Scientist: The target is an ANTAR domain-containing protein from Streptomyces, possibly just one domain of it. Its site is a largely helical surface, met by the first and third helices of a 69-residue minibinder.

The target sequence is: MTQHEEPAEKIEELQAEVAQLRQALASHAVVDQAIGVVIALSGLTPERGWEVLRTVSQHTNIKLRDVARHVVRWPDAGSLPTDIRRALRRALVEARAVHGGRSLVDPDQRCRGRDGALSGKTE

The starting binder is: SPIEEFAKKSIRILKKNGEDYKKAGEELTKAYREALKTSGFSEEERKRAKGAYEYNQYYVKKRSLLLSQ

In silico complex, binder last:
Amino acid sequence: MTQHEEPAEKIEELQAEVAQLRQALASHAVVDQAIGVVIALSGLTPERGWEVLRTVSQHTNIKLRDVARHVVRWPDAGSLPTDIRRALRRALVEARAVHGGRSLVDPDQRCRGRDGALSGKTE
Amino acid sequence: SPIEEFAKKSIRILKKNGEDYKKAGEELTKAYREALKTSGFSEEERKRAKGAYEYNQYYVKKRSLLLSQ
């Protein structure tokens, strides 16, 4: 083995490391973009927007990056998969209630007087 | 809804411009100003749009700096 091949070998190692760093940077981009969509829909902070996406991922058993990809693709696809949309809607409602200032006295968990609320009227 | 259309336009701007972060930032600013003038935002929607705009500009600036290293 000659030592004259060491510079070329180091260059290949550095190029591989640069490629790995660029791939990691690119894979973070989709989650960061999805956070922007969540902020527009909810008014949450970026940290809480990320938590919403993570909660959706946990409840749907879909990897976080794939959830984010669906959210970023949503404008062109026209819709979210049903399980993601349902989980996202629930997470946003819960997070907005906390973020919007809890002025509500917590009644029993039984939700008395639930009829006539008509909260399911918007479709 | 107006805020949903703004969110859609914002993400399309980021996707369209790829790594041209200067152009992406300029287009985000133009889209935000136009939305404030023309979209009829409620007070709540205006706050959401502002937060999303500021975050998307932060995203663009952060990635521009990372690529310049």
């Amino acid at each position: 083995m000659t030592q004259h091949e060491e510079p070329a070998e180091k260059i290949e190692e550095l190029q591989a490391e640069v490629a790995q760093l660029r791939q990691a940077l690119a894979s973070h981009a989709v989650v960061d973009q999805a956070i922007g969509v969540v902020i527009a829909l909810s008014g949450l902070t970026p940290e809480r927007g990320w938590e919403v996406l993570r909660t959706v991922s946990q409840h749907t058993n879909i990897k976080l990056r794939d959830v984010a990809r669906h959210v970023v693709r949503w404008p062109d696809a026209g819709s979210l998969p049903t399980d993601i949309r349902r989980a996202l809607r629930r997470a946003l409602v819960e997070a907005r209630a906390v973020h919007g200032g809890r002025s509500l006295v917590d009644p029993d968990q039984r939700c008395r007087g639930r009829d006539g609320a008509l909260s399911g009227k918007t479709e | 809804s107006p805020i949903e259309e703004f969110a859609k336009k914002s993400i399309r701007i980021l996707k369209k411009n790829g790594e041209d972060y200067k152009k992406a930032g300029e287009e985000l600013t133009k889209a935000y100003r136009e939305a404030l003038k023309t979209s009829g935002f409620s007070e709540e929607e205006r706050k959401r749009a502002k937060g999303a705009y500021e975050y998307n500009q932060y995203y663009v600036k952060k990635r521009s700096l990372l690529l310049s290293q």

Colleague: The structures are computed, and every change in binding is a model's assessment of a predicted interface, not a measurement.

Scientist: The first step is Y59K, in the binder's third helix. What happens?

Colleague: It is predicted to boost binding and enters the parent sequence, the best design so far. Tyr59 lies against the target's Asp32 and Gln33, hydrogen-bonding to the latter; Lys59 instead forms a salt bridge with Asp32. That charge pairing seems to outweigh the losses, which include binder Lys62's bridge to the same aspartate.

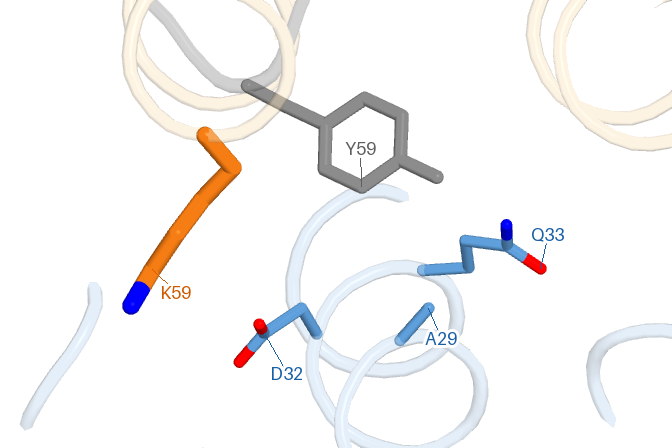
Y59K is shown with the old side chain gray, the new one orange, and target Ala29, Asp32 and Gln33 blue. Each close-up shows one of several predicted models, with close polar atoms joined by dashes; the text counts only contacts that most of the models share.

Scientist: What about R48M, earlier in that helix?

Colleague: This substitution is predicted to diminish binding, so Arg48 stays. Methionine still touches target Ala40, Leu41 and Ser42, but cannot donate arginine's hydrogen bond to the Leu41 backbone. Nonpolar contact alone is apparently a poor replacement.

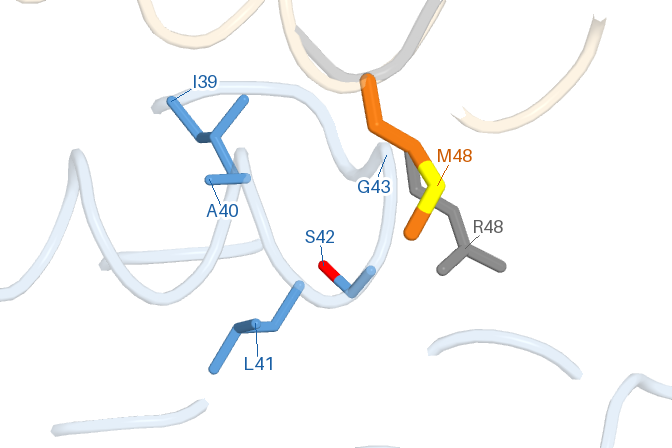
R48M appears beside target residues Ile39 through Gly43, with the old binder laid onto the new pose.

Scientist: And L14D/R48W, spanning the first and third helices?

Colleague: Predicted binding diminishes sharply, and both are dropped. In the parent sequence, Leu14 touches target Gln33 and Arg48 bonds to target Leu41, but the variant cannot be placed reliably. A carboxylate at the interface or a bulky ring replacing arginine could each be responsible.

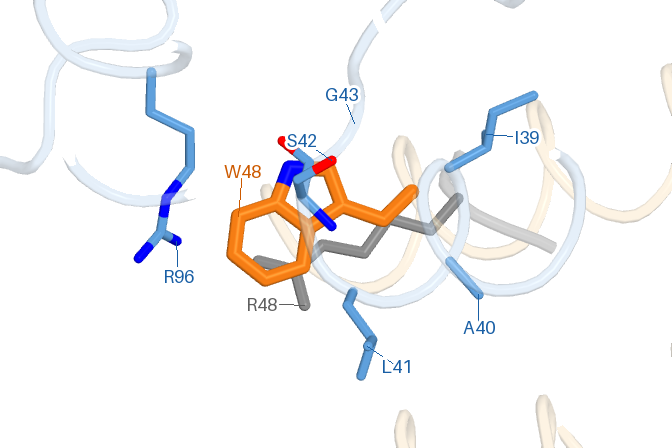
R48W is shown with target residues Ile39 through Gly43 and Arg96.

Scientist: How does R12A/K15Q fare in the first helix?

Colleague: Binding is predicted to stay about level, and the pair is not kept. Ala12 loses arginine's hydrogen bond to the backbone of target Pro75. Gln15 trades a salt bridge with target Asp76 for a hydrogen bond to target Gln33. With other contacts shifting too, gains may offset losses.

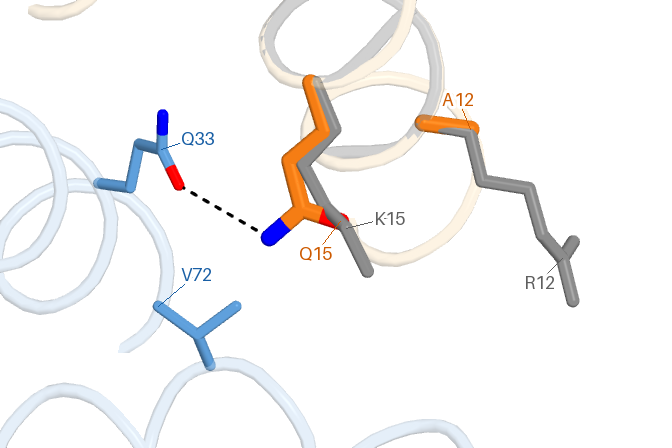
R12A/K15Q appears with target Gln33 and Val72, the old binder overlaid on the new pose.

Scientist: What comes of E19D/Q57M, in a loop and the third helix?

Colleague: Little changes in predicted binding, so the parent sequence stands. The shorter Asp19 loses glutamate's salt bridge to target Arg22, while neither residue at binder position 57 steadily touches the target. That loop bridge may contribute little.

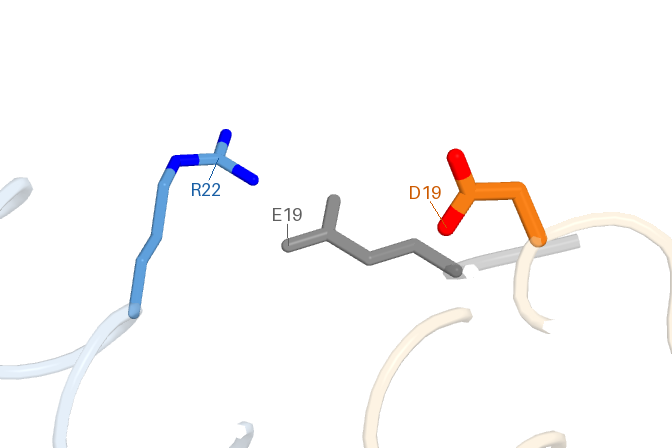
E19D is shown near target Arg22.

Scientist: What does I11F do in the first helix?

Colleague: It is predicted to diminish binding greatly and is discarded. Ile11 nestles against target Val37, Val72 and Pro75, whereas the phenylalanine variant has no dependable docked arrangement. The ring is hydrophobic too, but probably too large or rigid for this patch.

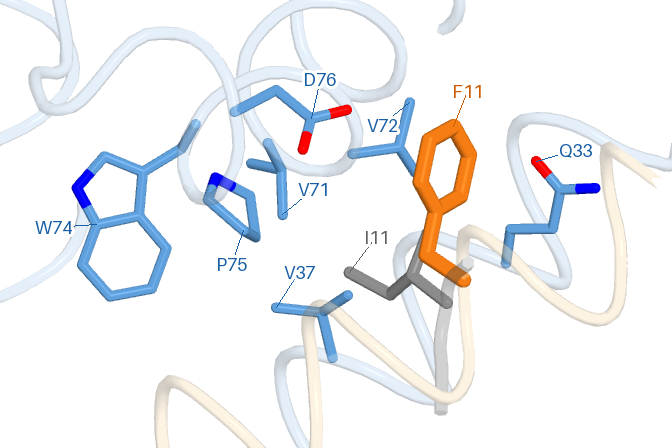
I11F is shown among target residues including Val37, Val72 and Pro75.

Scientist: Next is K15Q/Y55F, in the first and third helices.

Colleague: Together they are predicted to boost binding, and both carry forward. Gln15 again swaps the bridge to target Asp76 for a hydrogen bond to Gln33, this time retaining contact with target Val72. Phe55 loses tyrosine's hydrogen bond to target Asp32 but keeps its ring against that residue and the target's Ile35, Gly36, Ile39 and Pro46. This mostly nonpolar surface may suit a ring without a hydroxyl, though neither substitution is tested alone.

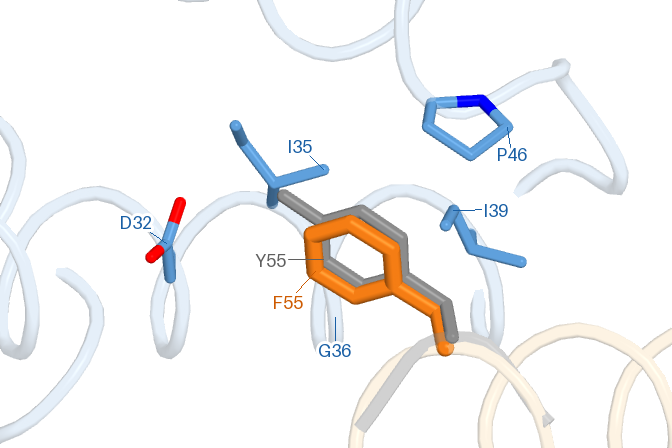
Y55F appears with target Asp32, Ile35, Gly36, Ile39 and Pro46.

Scientist: And A52T/R63L, both in the third helix?

Colleague: Modelled binding diminishes steeply, so neither stays. Ala52 rests on target Ile39 and Ala40; threonine loses Ile39 but hydrogen-bonds to the target backbone at Gly36 and Ala40. Leu63 retains only target Leu25, giving up a salt bridge to Asp32, a bond to the His28 backbone and contact with Ala29. Those losses, or crowding by the branched threonine, could explain it.

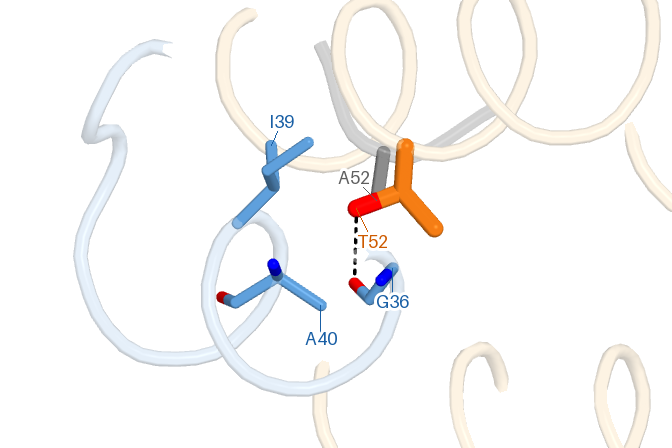
A52T is shown beside target Gly36, Ile39 and Ala40.

Scientist: Back in the first helix, what about I11L?

Colleague: Predicted binding is essentially unchanged, and Ile11 remains. Leucine meets the same target residues, Gln33, Val37, Val72 and Pro75, while binder Gln15 shifts its hydrogen bond to the Val72 backbone. The patch seems to accept different branching at the same size.

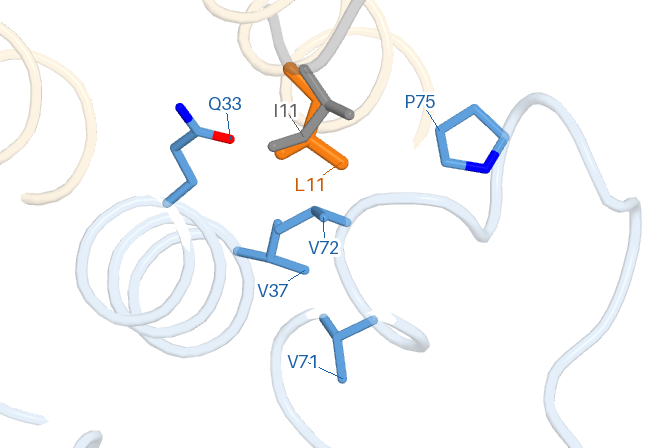
I11L appears among target Gln33, Val37, Val71, Val72 and Pro75.

Scientist: What follows from L14Q/E44I, in the first and third helices?

Colleague: A boost in binding is predicted, and both join the parent sequence. Gln14 touches target Gln33 as leucine does, and binder position 44 has no stable contact either way. Elsewhere, binder Ile3 and Glu19 gain contact with target Ala40 and Arg22, while binder Ile11 and Arg63 each give some up. These contacts do not clearly explain the gain.

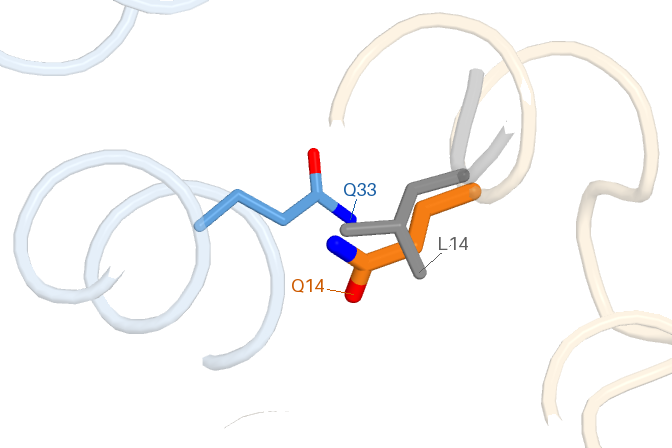
L14Q is shown beside target Gln33.

Scientist: How about E4H/K8Y, early in the first helix?

Colleague: The pair is predicted to leave binding much the same and is not adopted. His4 touches target Leu41 where glutamate touches Trp74. Tyr8 also leaves Trp74, keeps target Pro75, reaches Val37 and Val72, and hydrogen-bonds to the Val71 backbone. However, binder Ile11 loses Val72 and Pro75, so tyrosine may simply take over surface already covered.

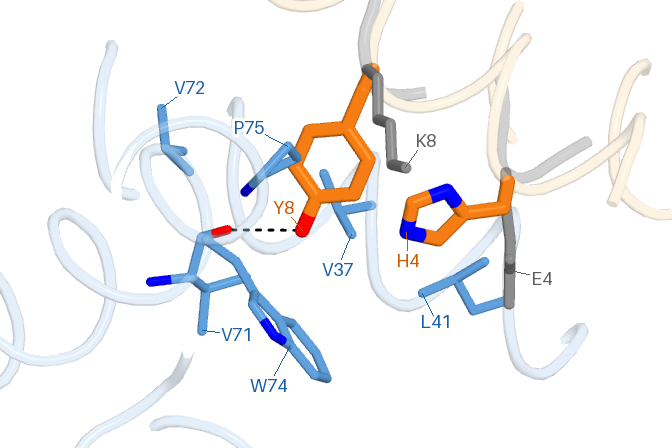
E4H/K8Y appears with target Val37, Leu41, Val71, Val72, Trp74 and Pro75.

Scientist: And I3W/R63M, near opposite ends of the binder?

Colleague: This step is predicted to diminish binding severely and is set aside. Ile3 normally touches target Ala40, and Arg63 lies along target Leu25 and Ala29 while pairing with Asp32. The variant's placement is too uncertain to read contacts from. Methionine cannot supply that charge, but tryptophan's bulk might also interfere.

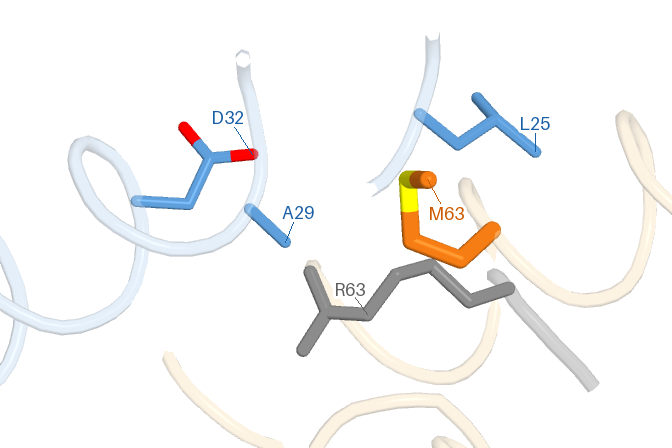
R63M is shown with target Leu25, Ala29 and Asp32.

Scientist: What does E4I/K8I give in the first helix?

Colleague: Expected binding holds roughly steady, as does the parent sequence. Ile4 still meets target Trp74, and Ile8 meets Trp74 and Pro75, although binder Arg12 and Gln15 lose hydrogen bonds. The carbon stems of glutamate and lysine may already provide enough nonpolar contact here.

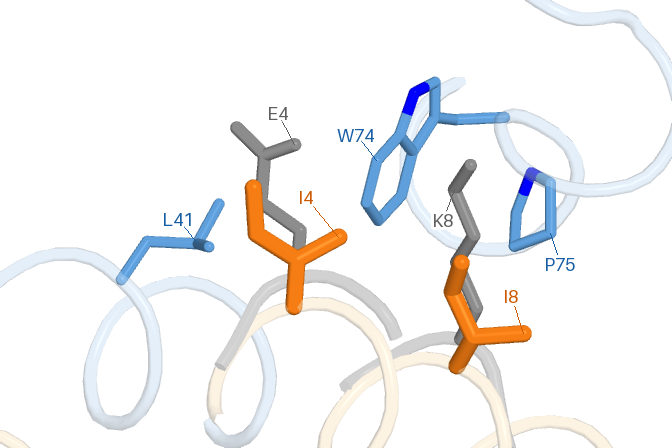
E4I/K8I appears beside target Leu41, Trp74 and Pro75.

Scientist: And E43R, early in the third helix?

Colleague: No real change in binding is predicted, so Glu43 stays. Neither side chain consistently reaches the target, which probably explains why reversing the charge matters so little.

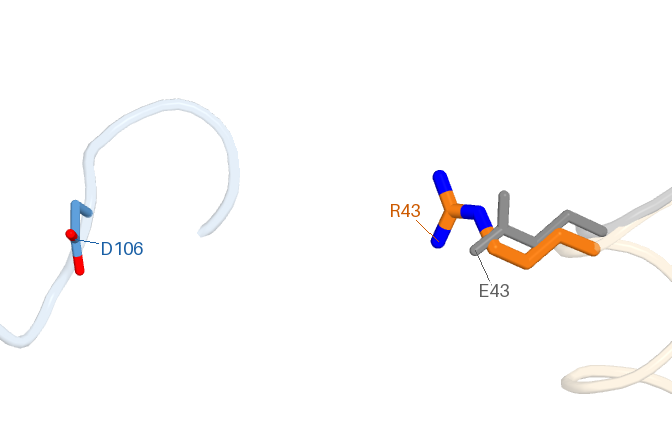
E43R is shown with target Asp106.

Scientist: K59Y restores the starting residue there. What results?

Colleague: The reversal is predicted to diminish binding, and Lys59 is retained. Tyrosine still touches target Asp32 but cannot form the salt bridge. This agrees with the first step and supports a preference for positive charge here.

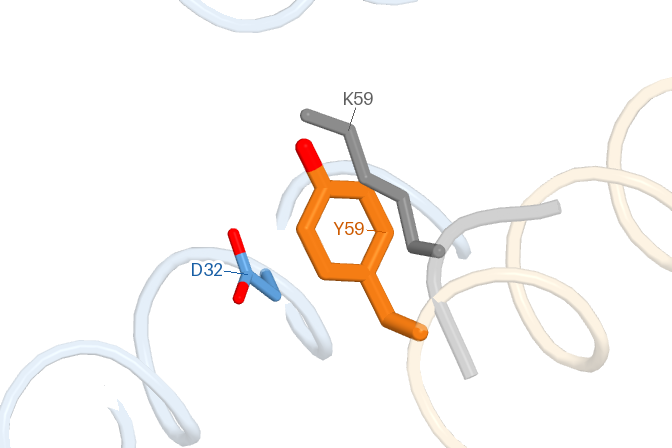
K59Y appears next to target Asp32.

Scientist: What about Q14M/R48I, across the first and third helices?

Colleague: Computed binding diminishes, and neither is kept. The binder sits differently, with Met14 losing glutamine's contact with target Gln33. Ile48 meets target Gly36 and Val37, replacing arginine's contacts from Ala40 through Gly43 and its bond to the Leu41 backbone. Losing that anchor may permit the shift, though the two effects cannot be separated.

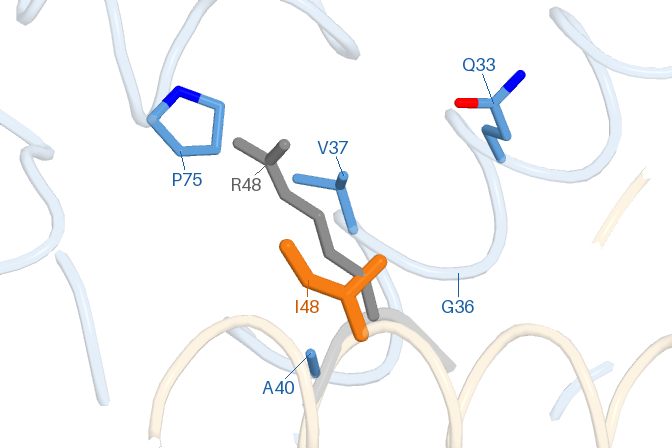
R48I is shown with target residues including Gly36, Val37 and Ala40, the old binder superimposed on the new pose.

Scientist: How does L66V fare, near the third helix's end?

Colleague: It is predicted to be roughly neutral for binding, so Leu66 remains. Valine keeps the contact with target Leu25 and adds Leu21. Either aliphatic side chain seems adequate at this edge.

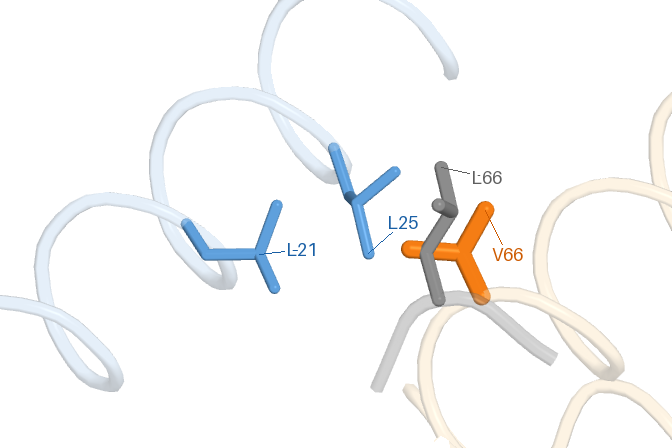
L66V appears beside target Leu21 and Leu25.

Scientist: And K8V/Y21M, in the first and second helices?

Colleague: They are predicted to diminish binding heavily and are dropped. Val8 preserves contact with target Trp74 and Pro75, while Met21 loses tyrosine's glancing touch on target Leu25 and Ala26. Binder Gln15 and Glu19 lose contacts too. Since other replacements of Lys8 are tolerated, Tyr21 might support the binder's own fold, but that is not isolated.

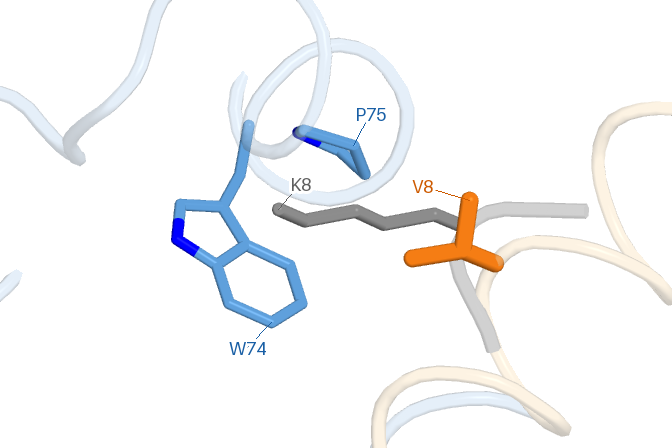
K8V is shown with target Trp74 and Pro75.

Scientist: What happens with K47E, in the third helix?

Colleague: Predicted binding hardly moves, and Lys47 stays. Neither residue makes a lasting target contact, and binder Glu4 loses its touch on target Trp74 at no evident cost.

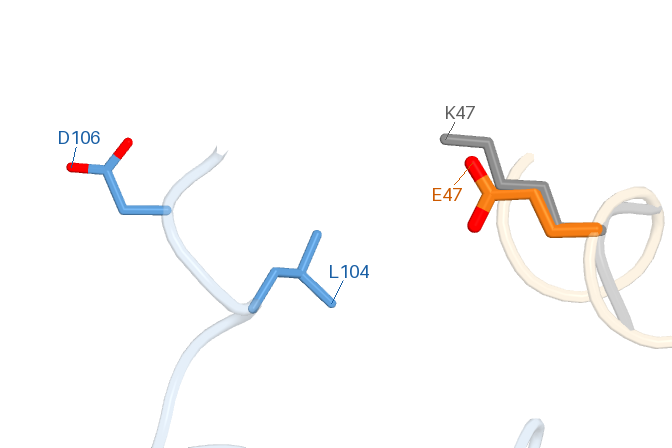
K47E appears with target Leu104 and Asp106.

Scientist: Which design comes out best overall?

Colleague: The one carrying L14Q/K15Q/E44I/Y55F/Y59K. Together these are predicted to boost binding greatly over the start, with a confidently modelled interface.

Its sequence is: SPIEEFAKKSIRIQQKNGEDYKKAGEELTKAYREALKTSGFSEIERKRAKGAYEFNQYKVKKRSLLLSQ

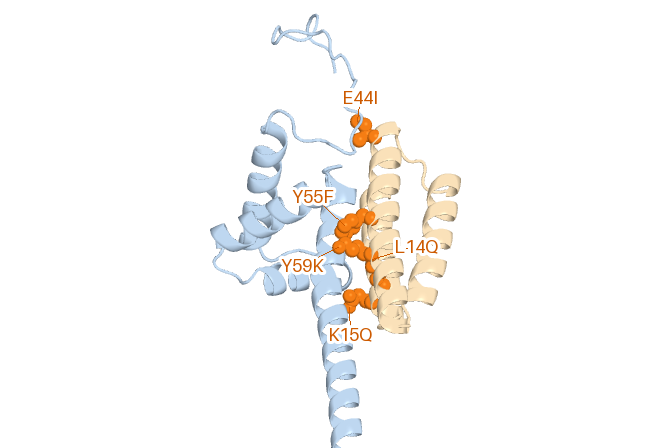
The whole final complex shows the target in pale blue and the binder in pale orange, with side chains that differ from the start as orange spheres.

Scientist: So what does this target want from a binder?

Colleague: Along the binder's third helix, the predictions favor positive charge facing target Asp32. The evidence is clearest for Lys59; Arg63 shares that partner, but is only replaced alongside other substitutions. They also favor binder Arg48, which can hydrogen-bond to the target's Leu41 backbone. Between these, the best design has a small Ala52 against target Ile39 and Ala40, and an aromatic Phe55 over target Ile35, Gly36 and Pro46. Aliphatic residues at binder positions 66 and 67 cover target Leu25.

On the first helix, they favor isoleucine or leucine at position 11, against target Val37, Val72 and Pro75. Binder Gln14 and Gln15 sit by target Gln33, though each arrives with a partner that may share the credit. Binder positions 4 and 8 are more permissive, and charge reversals at 43 and 47 make little difference.

The predictions argue against a large ring at binder position 11, a hydrophobic replacement for Arg48, and removing Lys59's charge. Paired substitutions also suggest caution about enlarging the binder's Ile3 or Ala52, placing an acid at position 14, or replacing Tyr21 or Arg63.